Mutating a minibinder against a phosphotyrosine protein phosphatase domain

The target was a phosphotyrosine protein phosphatase I domain-containing protein from Elstera cyanobacteriorum, with this sequence, which may cover only one domain: MGGTQDNRIKVLFFSAGNAVRSILAEAILNRIAPSRFRAFSAGSVPTFCLDPHALGLLRDLGYPTAHLRSKSWTEFLGDGAPRMDLVVNLGSFLPLHPLPGAPLVVEWQIPAPARCALSFITEAHAVYGQLEDRITQLAVQPLRALLQIDETRAA

The starting binder, a helical protein of 67 residues, had this sequence: QEEKEEEEEIFKVNLIYLESYLELAKKGDPDYKKQLKQFLEKFSKFPKKIPDKPEFREIFKKILEFF

Computed backbone of the complex, before any changes:
């Protein structure tokens, strides 16, 4: 059990419903760089369940999905919740209440797929590709140094 | 205020999702059936939190009738 120290960078992907974009992002980062990162996701107004086409997309691409769920950002406020190092906002308002640990907040403008059934699957694949590209670039950055520099200078 | 507008939009999205899960579950996909069952278990434990909107009650009834 690796309980003595977790040196992974903790990243929270944020979107309004936590049903498509932030779910895809959580899955992607946890697959691309699990030794360096631990990804989570949350929403300001979470859905009851994941978008069924987003779930289908992840299953088709071989991602484990059993642990994925839509959830409120408030789950990250408690003393037992993991502290985030970085928050990636994918296109929602952020609650004004700061998360513990004062994570750096970055904005990615990733449009939500349209809910029209005909175009949604194509748009979901495009969103997945955009997220995969961005997350791949994120994972190769020297984030420990940048987060310390960015927090000092962003203050 | 803006949160309230997003809440209404998310409620509409949830209705679409639940209808989609029901249709896919009727075709025999066990993962979508499992998701509907988990949805029902969530609401059966907290009935005071059922949204007071007729379209939600109708999909909830359809899901119960499926099982």
């Amino acid at each position: 059990m690796g309980g003595t120290q977790d040196n992974r960078i903790k990243v929270l992907f944020f979107s309004a419903g936590n049903a498509v974009r932030s779910i895809l992002a959580e899955a992607i980062l946890n697959r691309i760089a699990p030794s360096r990162f631990r990804a989570f996701s949350a929403g300001s107004v979470p859905t009851f369940c994941l978008d069924p086409h987003a779930l289908g997309l992840l299953r088709d691409l071989g991602y484990p999905t059993a642990h994925l769920r839509s959830k409120s950002w408030t789950e990250f406020l408690g003393d037992g919740a993991p502290r985030m190092d970085l928050v990636v906002n994918l296109g929602s308002f952020l609650p004004l209440h700061p998360l513990p640990g004062a994570p750096l907040v970055v904005e990615w403008q990733i449009p939500a797929p349209a809910r029209c059934a005909l175009s949604f699957i194509t748009e979901a694949h495009a969103v997945y590709g955009q997220l995969e590209d961005r997350i791949t670039q994120l994972a190769v950055q020297p984030l420990r140094a940048l987060l310390q520099i960015d927090e000092t200078r962003a203050a | 205020q803006e949160e309230k507008e997003e809440e209404e939009e998310i409620f509409k999205v949830n209705l679409i999702y639940l209808e989609s899960y029901l249709e896919l579950a009727k075709k025999g996909d066990p993962d979508y059936k499992k998701q509907l069952k988990q949805f029902l278990e969530k609401f059966s434990k907290f009935p005071k939190k059922i949204p007071d909107k007729p379209e939600f009650r109708e999909i909830f009834k359809k899901i119960l009738e499926f099982f």

The site consisted mostly of target loops. A stretch from V45 to D51 ran into a helix bearing P52, L55 and R59, and nearby loops presented A16 to V20, T65 to S72 and G91 to P95. The binder laid its first helix along this surface, with its second helix beside target F48, P52 and R59. All structures and effects described here are a model's predictions, plausible but untested by experiment. Each variant was made from, and compared with, the best design up to that point, called the parent.

Variant 1. N14T in the first helix and D31Q in the second were together predicted to be beneficial. Binder N14 had rested against target T47 and F48 and hydrogen-bonded to the F48 backbone, whereas T14 only brushed T47. Binder D31 had formed a salt bridge with target R59. The longer, neutral Q31 gave this up but lay against target L55 and R59 and hydrogen-bonded to T65. Elsewhere, binder E6 and I10 reached target A16 and binder Y17 reached target C49, while binder Y32 lost its hold on target P52 and binder F39 loosened from target F48. The gain may have come from this resettling, but neither mutation could be credited alone. Both were carried into the new parent.

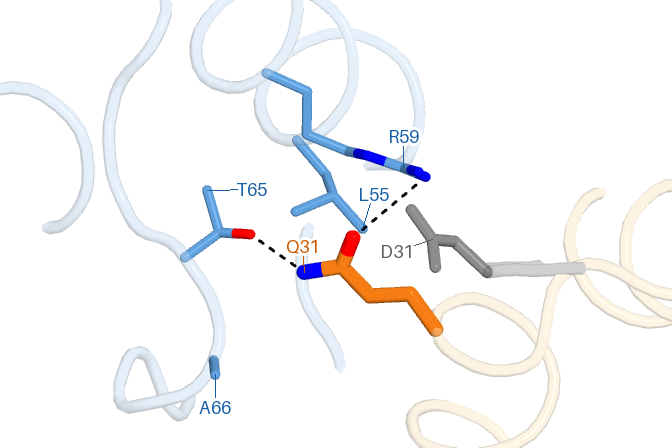
D31Q beside target L55, R59, T65 and A66, with the old side chain in gray, the new one in orange and target residues in blue, as in all the close-ups. In every panel, a dashed line is a polar contact in that particular model; the text follows the consensus of the predictions, so the two can differ.

Variant 2. I10F, in the first helix, was predicted to be strongly deleterious. Binder I10 had nestled against target A16 and V45, two small nonpolar side chains, and after the mutation the model could not place the binder with confidence. Phenylalanine is also hydrophobic, so the likelier problem was that its large, rigid ring did not fit the space.

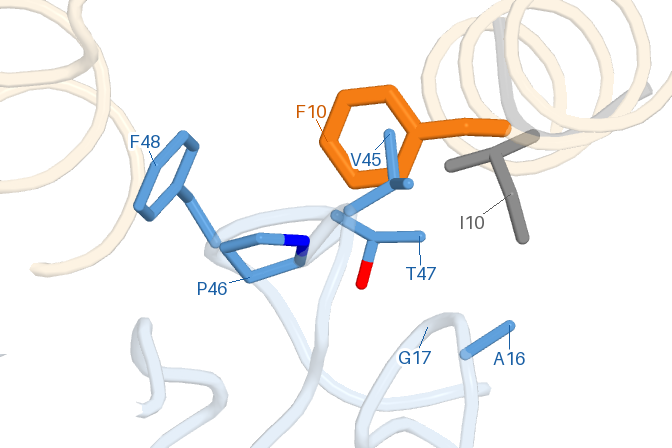
I10F, with the variant laid onto the parent's pose, near target A16, G17, V45, T47 and F48.

Variant 3. The prediction for Y21F, further along the first helix, was strongly deleterious. Binder Y21 had pressed against target C49, L50, P52 and L55 and hydrogen-bonded to the L50 backbone. The variant had no dependable binding mode. Since phenylalanine keeps the ring and lacks only the hydroxyl, the result suggested that this hydrogen bond helped fix the helix on the loop.

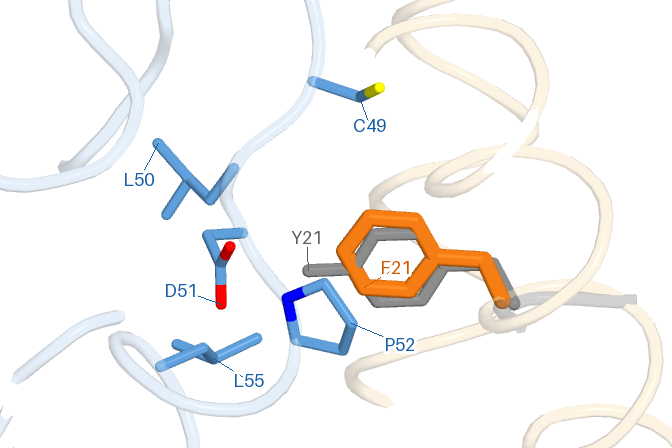
Y21F among target C49, L50, D51, P52 and L55.

Variant 4. Combining Y17H in the first helix with Y32F in the second was predicted to be highly deleterious. Binder Y17 had touched target A19, T47 and the run from C49 to P52, with a hydrogen bond to D51, while binder Y32 had leaned on target L55. No reliable arrangement of the complex emerged. The shorter histidine may have been unable to span the same surface, although the hydroxyl lost at position 32 could also have mattered.

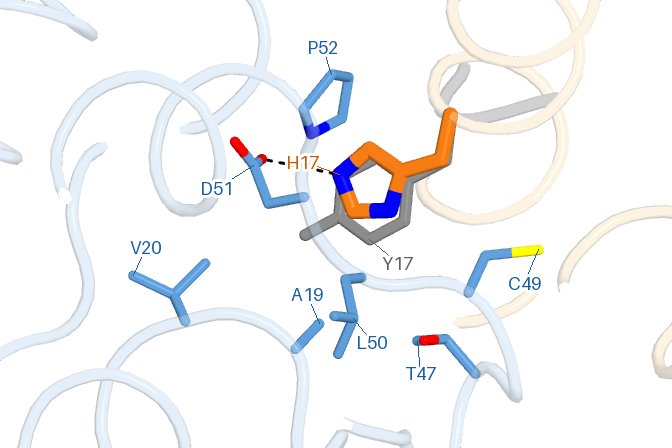
Y17H near target A19, T47, C49, L50, D51 and P52.

Variant 5. F39K, in the second helix, had a strongly deleterious predicted effect. Binder F39 had only grazed target T47 and F48, yet the variant could not be docked convincingly. Such light contacts did not explain so large a loss. The ring may have supported the binder's own core, where a charged lysine would be a poor substitute.

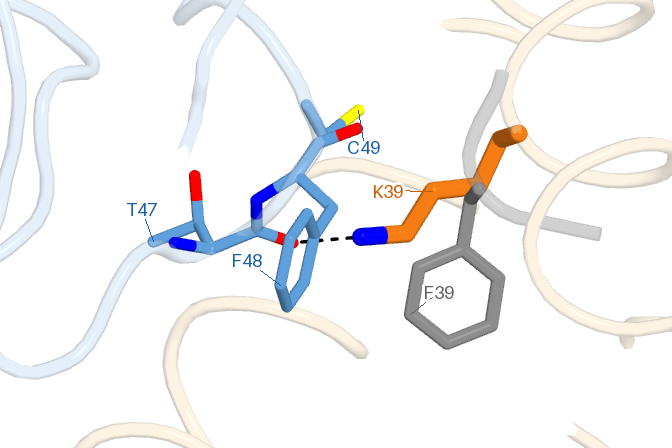
F39K next to target T47, F48 and C49.

Variant 6. Y21F paired with Q38M, in the second helix, was predicted to be severely deleterious. Binder Y21 again lost the hydroxyl that bonded to the target L50 backbone, and binder Q38 had been only lightly in touch with target F48, L68 and R69. The binder's position became uncertain. Y21F had done as much alone, so little could be learned about methionine at position 38.

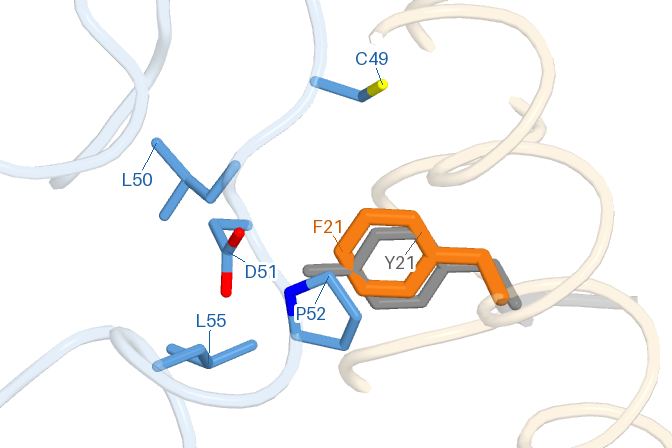
Y21F shown against target C49, L50, D51, P52 and L55.

Variant 7. For V13I in the first helix together with F39N, the predicted effect was strongly deleterious. Binder V13 had lain against target R115, and binder F39 had skimmed target T47 and F48. The model settled on no trustworthy complex. V13I added only a little bulk, whereas F39N, like F39K, replaced an aromatic ring with a polar group. That made position 39 the likelier cause, though the pair did not prove it.

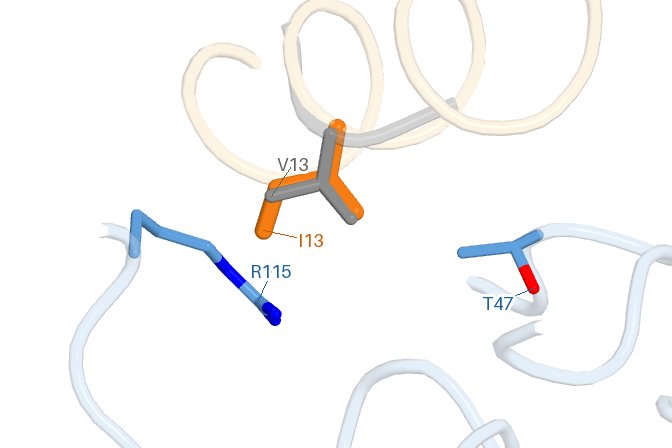
V13I near target T47 and R115.

Variant 8. V13D with Q38I was predicted to be deleterious. Binder D13 stayed against target R115 and formed a salt bridge with it, and binder I10 gained contact with target G17. Binder I38 still brushed target F48 but no longer reached L68 or R69. A new charge pair was therefore not enough to improve the design. Both aspartate and the branched isoleucine are less suited to helices than glutamine, and isoleucine cannot hydrogen-bond through its side chain, but the cost could not be assigned to either mutation.

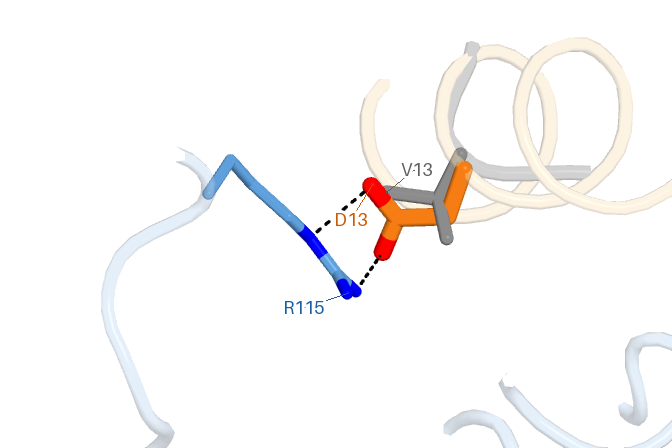
V13D beside target R115.

Variant 9. T14I and Y17G, about a turn apart on the first helix, were jointly predicted to be very deleterious. Binder T14 had made slight contact with target T47, while binder Y17 had filled the surface between target A19 and P52. The variant lacked a credible docked structure. Glycine removed the ring and its hydrogen bond to target D51, and it also tends to destabilize helices, which probably overshadowed any effect of T14I.

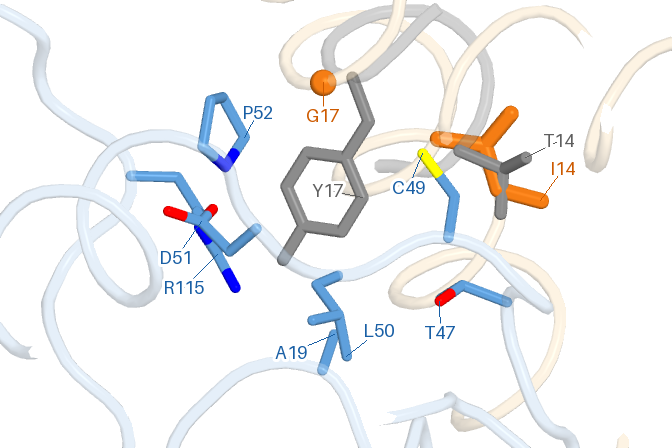
Y17G and T14I with target A19, T47, C49 to P52 and R115.

Variant 10. E6R, near the start of the first helix, was predicted to be strongly deleterious. Binder E6 had sat against target A16 and hydrogen-bonded to target S92. With arginine there, the model no longer located the binder reliably. A carboxylate accepts hydrogen bonds, whereas arginine is a longer, positively charged donor, so this part of the target appeared to prefer an acceptor.

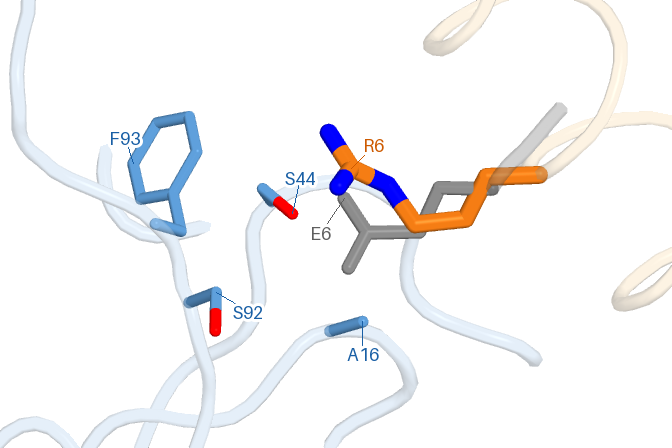
E6R near target A16, S44, S92 and F93.

Variant 11. The prediction for Q38N was beneficial. Binder Q38 had merely skirted target F48, L68 and R69. The shorter N38 hydrogen-bonded to the F48 backbone and rested against R69. In addition, binder L18 came up against target C49 and binder F39 regained firm contact with target F48. Dropping a methylene apparently put the amide at the right distance from the loop, allowing a bond that the methionine and isoleucine tried earlier could not have supplied. This variant became the parent.

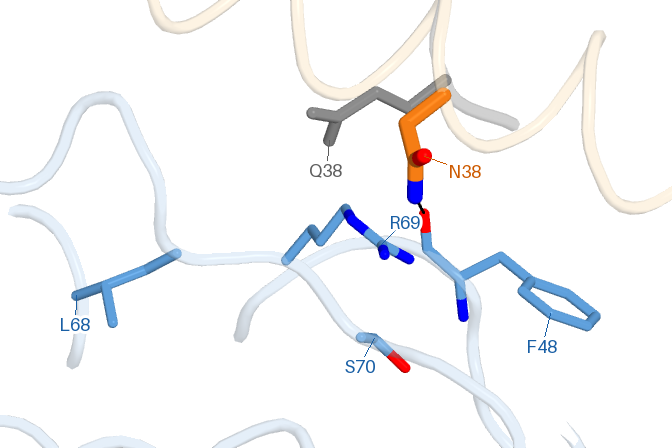
Q38N among target F48, L68, R69 and S70.

Variant 12. L24M in the first helix, combined with F46H in the loop after the second, was predicted to be strongly deleterious. Binder L24 had just reached target P52 and binder F46 had lain against target F48, but neither replacement kept a stable contact. Binder E6, T14 and L18 also lost their packing with target F93, T47 and C49, respectively. New contacts from binder E3 to target F93 and from binder V13 to target R115 did not compensate. Histidine may have been too polar a partner for F48, though L24M could have shared responsibility.

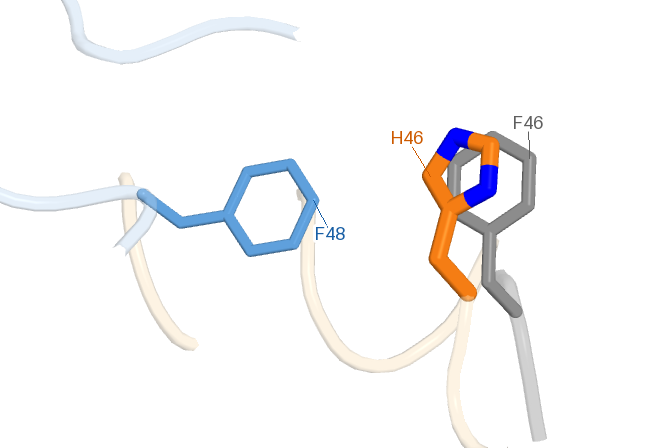
F46H beside target F48.

Variant 13. Shortening two glutamates of the first helix, through E3D and E6D, was predicted to be highly deleterious. In this parent, binder E6 had touched target A16, F93 and L94 and hydrogen-bonded to S92 and the backbone of F93 and L94. D6 held none of these contacts. Binder E3 had rested on target L94, whereas D3 only grazed F93, and binder T14, L18 and F39 lost contacts too. Charge was unchanged, so reach was the probable issue. Taken with E6R, this suggested that position 6 needed an acceptor of glutamate's length.

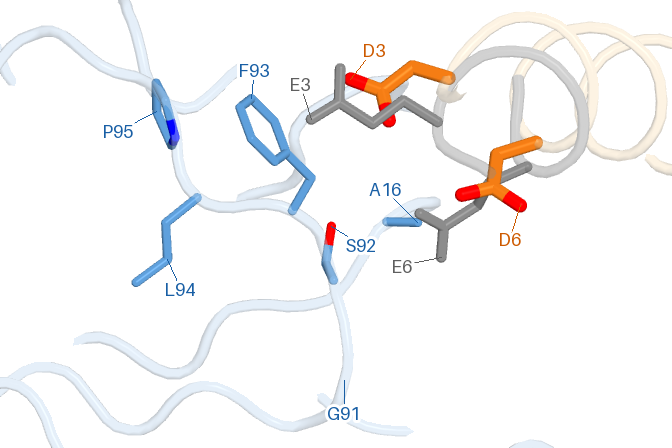
E6D and E3D near target A16 and G91 to P95.

Variant 14. T14V with F39L had a strongly deleterious predicted effect. Binder T14 had contacted target T47 and binder F39 had contacted target F48, and the variant could not be positioned with any certainty. Valine kept threonine's shape without its hydroxyl, and leucine kept hydrophobicity without the ring. Either change could have mattered, but the result fitted the earlier hints that position 39 favored an aromatic side chain.

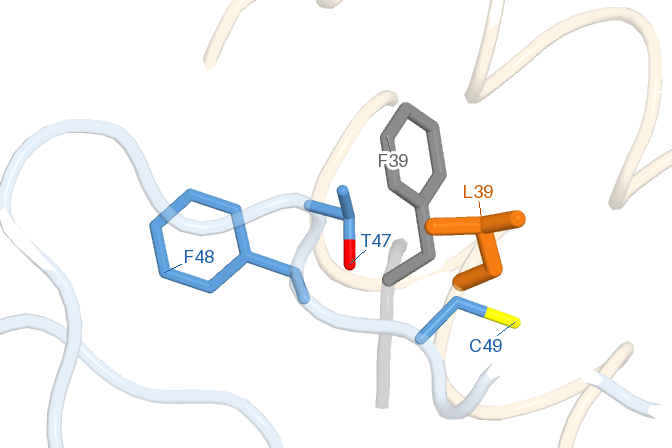
F39L next to target T47, F48 and C49.

Variant 15. K42N and K45Q, late in the second helix, were together predicted to be beneficial. Binder K42 had touched target F48 and formed a salt bridge with target E75, but it also sat close to the like charge of target R69. N42 kept the F48 contact while shedding both charge interactions. Binder K45 had made no lasting contact, whereas Q45 settled against target F48. Reduced repulsion and extra packing plausibly outweighed the lost salt bridge, although the mutations were not tested apart. Both passed into the new parent.

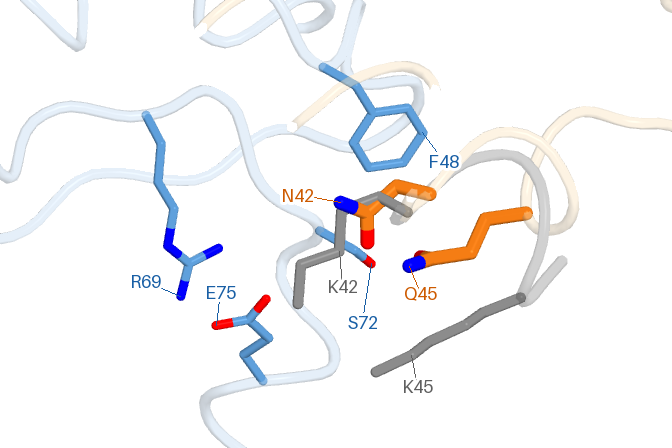
K42N and K45Q around target F48, R69, S72 and E75.

Variant 16. Q35N, in the second helix, was predicted to be deleterious. Binder Q35 had lain against target L50 and hydrogen-bonded to its backbone. N35 kept the bond, but its packing moved to target C49. Binder Q31 exchanged contact with target R59 for L55 and a bond to the T65 backbone, while binder E3 left target L94 and binder E6 lost its bond to the target F93 backbone. The shorter amide may have kept its bond only by shifting the binder, so the shortening that helped at position 38 did not transfer.

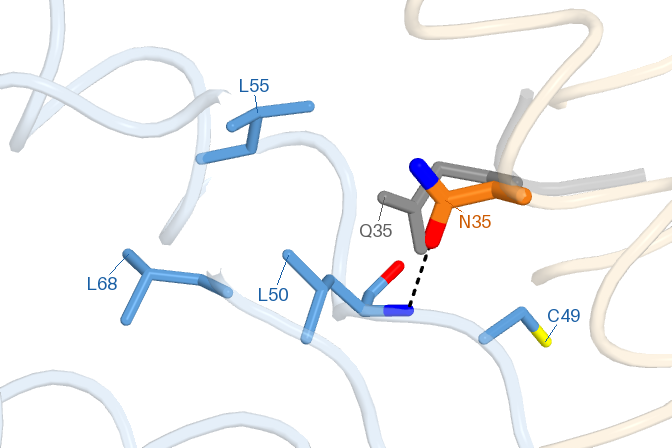
Q35N near target C49, L50, L55 and L68.

Variant 17. Y17M on its own was predicted to be strongly deleterious. Binder M17 still touched target A19, T47, C49, D51 and P52, but it lost tyrosine's contact with L50 and its hydrogen bond to D51. Binder Q31 gained contact with target L55, which did not offset this. As with histidine and glycine, the result suggested that the position needed both a broad ring and a far-reaching hydroxyl.

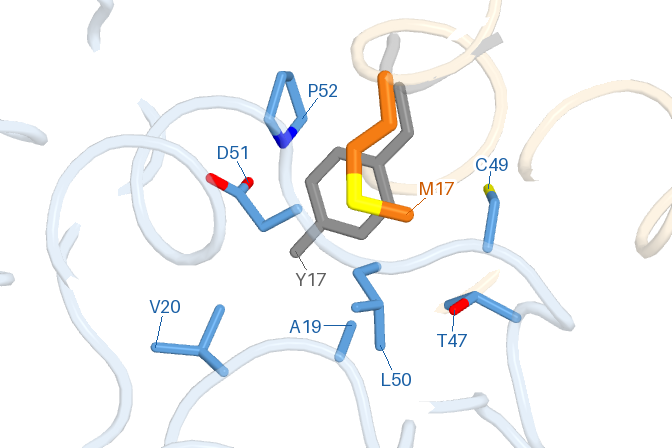
Y17M among target A19, V20, T47 and C49 to P52.

Variant 18. The combination of I10F and Y17M was predicted to be severely deleterious. It enlarged the binder residue facing target A16 and V45 and removed the tyrosine bonded to target D51, and no well-defined complex remained. Each mutation had been deleterious alone, and neither rescued the other.

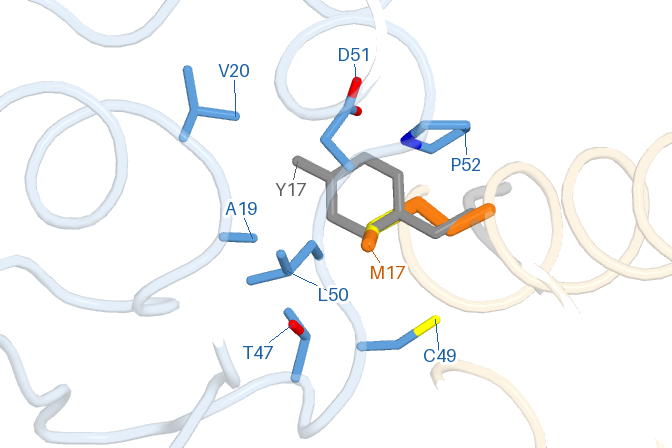
Y17M shown with target A19, T47, C49, L50, D51 and P52.

The best design overall was variant 15, which carried N14T, D31Q, Q38N, K42N and K45Q. It was predicted to be far better than the start, and its interface was modelled with confidence. Its sequence was: QEEKEEEEEIFKVTLIYLESYLELAKKGDPQYKKQLKNFLENFSQFPKKIPDKPEFREIFKKILEFF

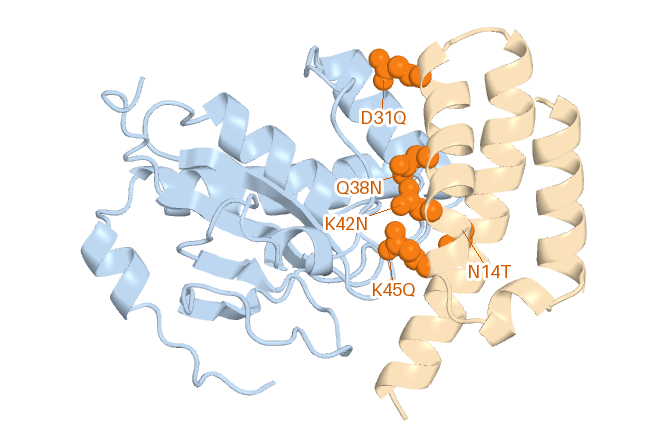
The whole final complex, with the target in pale blue, the binder in pale orange and side chains that differ from the start as orange spheres.

The predictions favored a binder that met this target's loops with precisely placed hydrogen bonds backed by nonpolar packing. On the first helix, they favored tyrosine at binder positions 17 and 21, bonded to target D51 and the L50 backbone, a compact isoleucine at 10 against target A16 and V45, and glutamate at 6 reaching target S92 to L94. On the second helix, they favored neutral amides of the proper length: glutamine at 35 for the target L50 backbone and asparagine at 38 for the backbone of target F48 and S70. Target F48 was best surrounded by binder F39, N42, Q45 and F46, while binder T14 and Q31 served near target T47 and T65, although support for most of these came only from paired mutations. The predictions argued against replacing either tyrosine, adding bulk at 10, reversing the charge at 6, shortening the side chain at 35 or putting a polar residue at 39, and more tentatively against shortening E6 or placing a positive charge near target R69.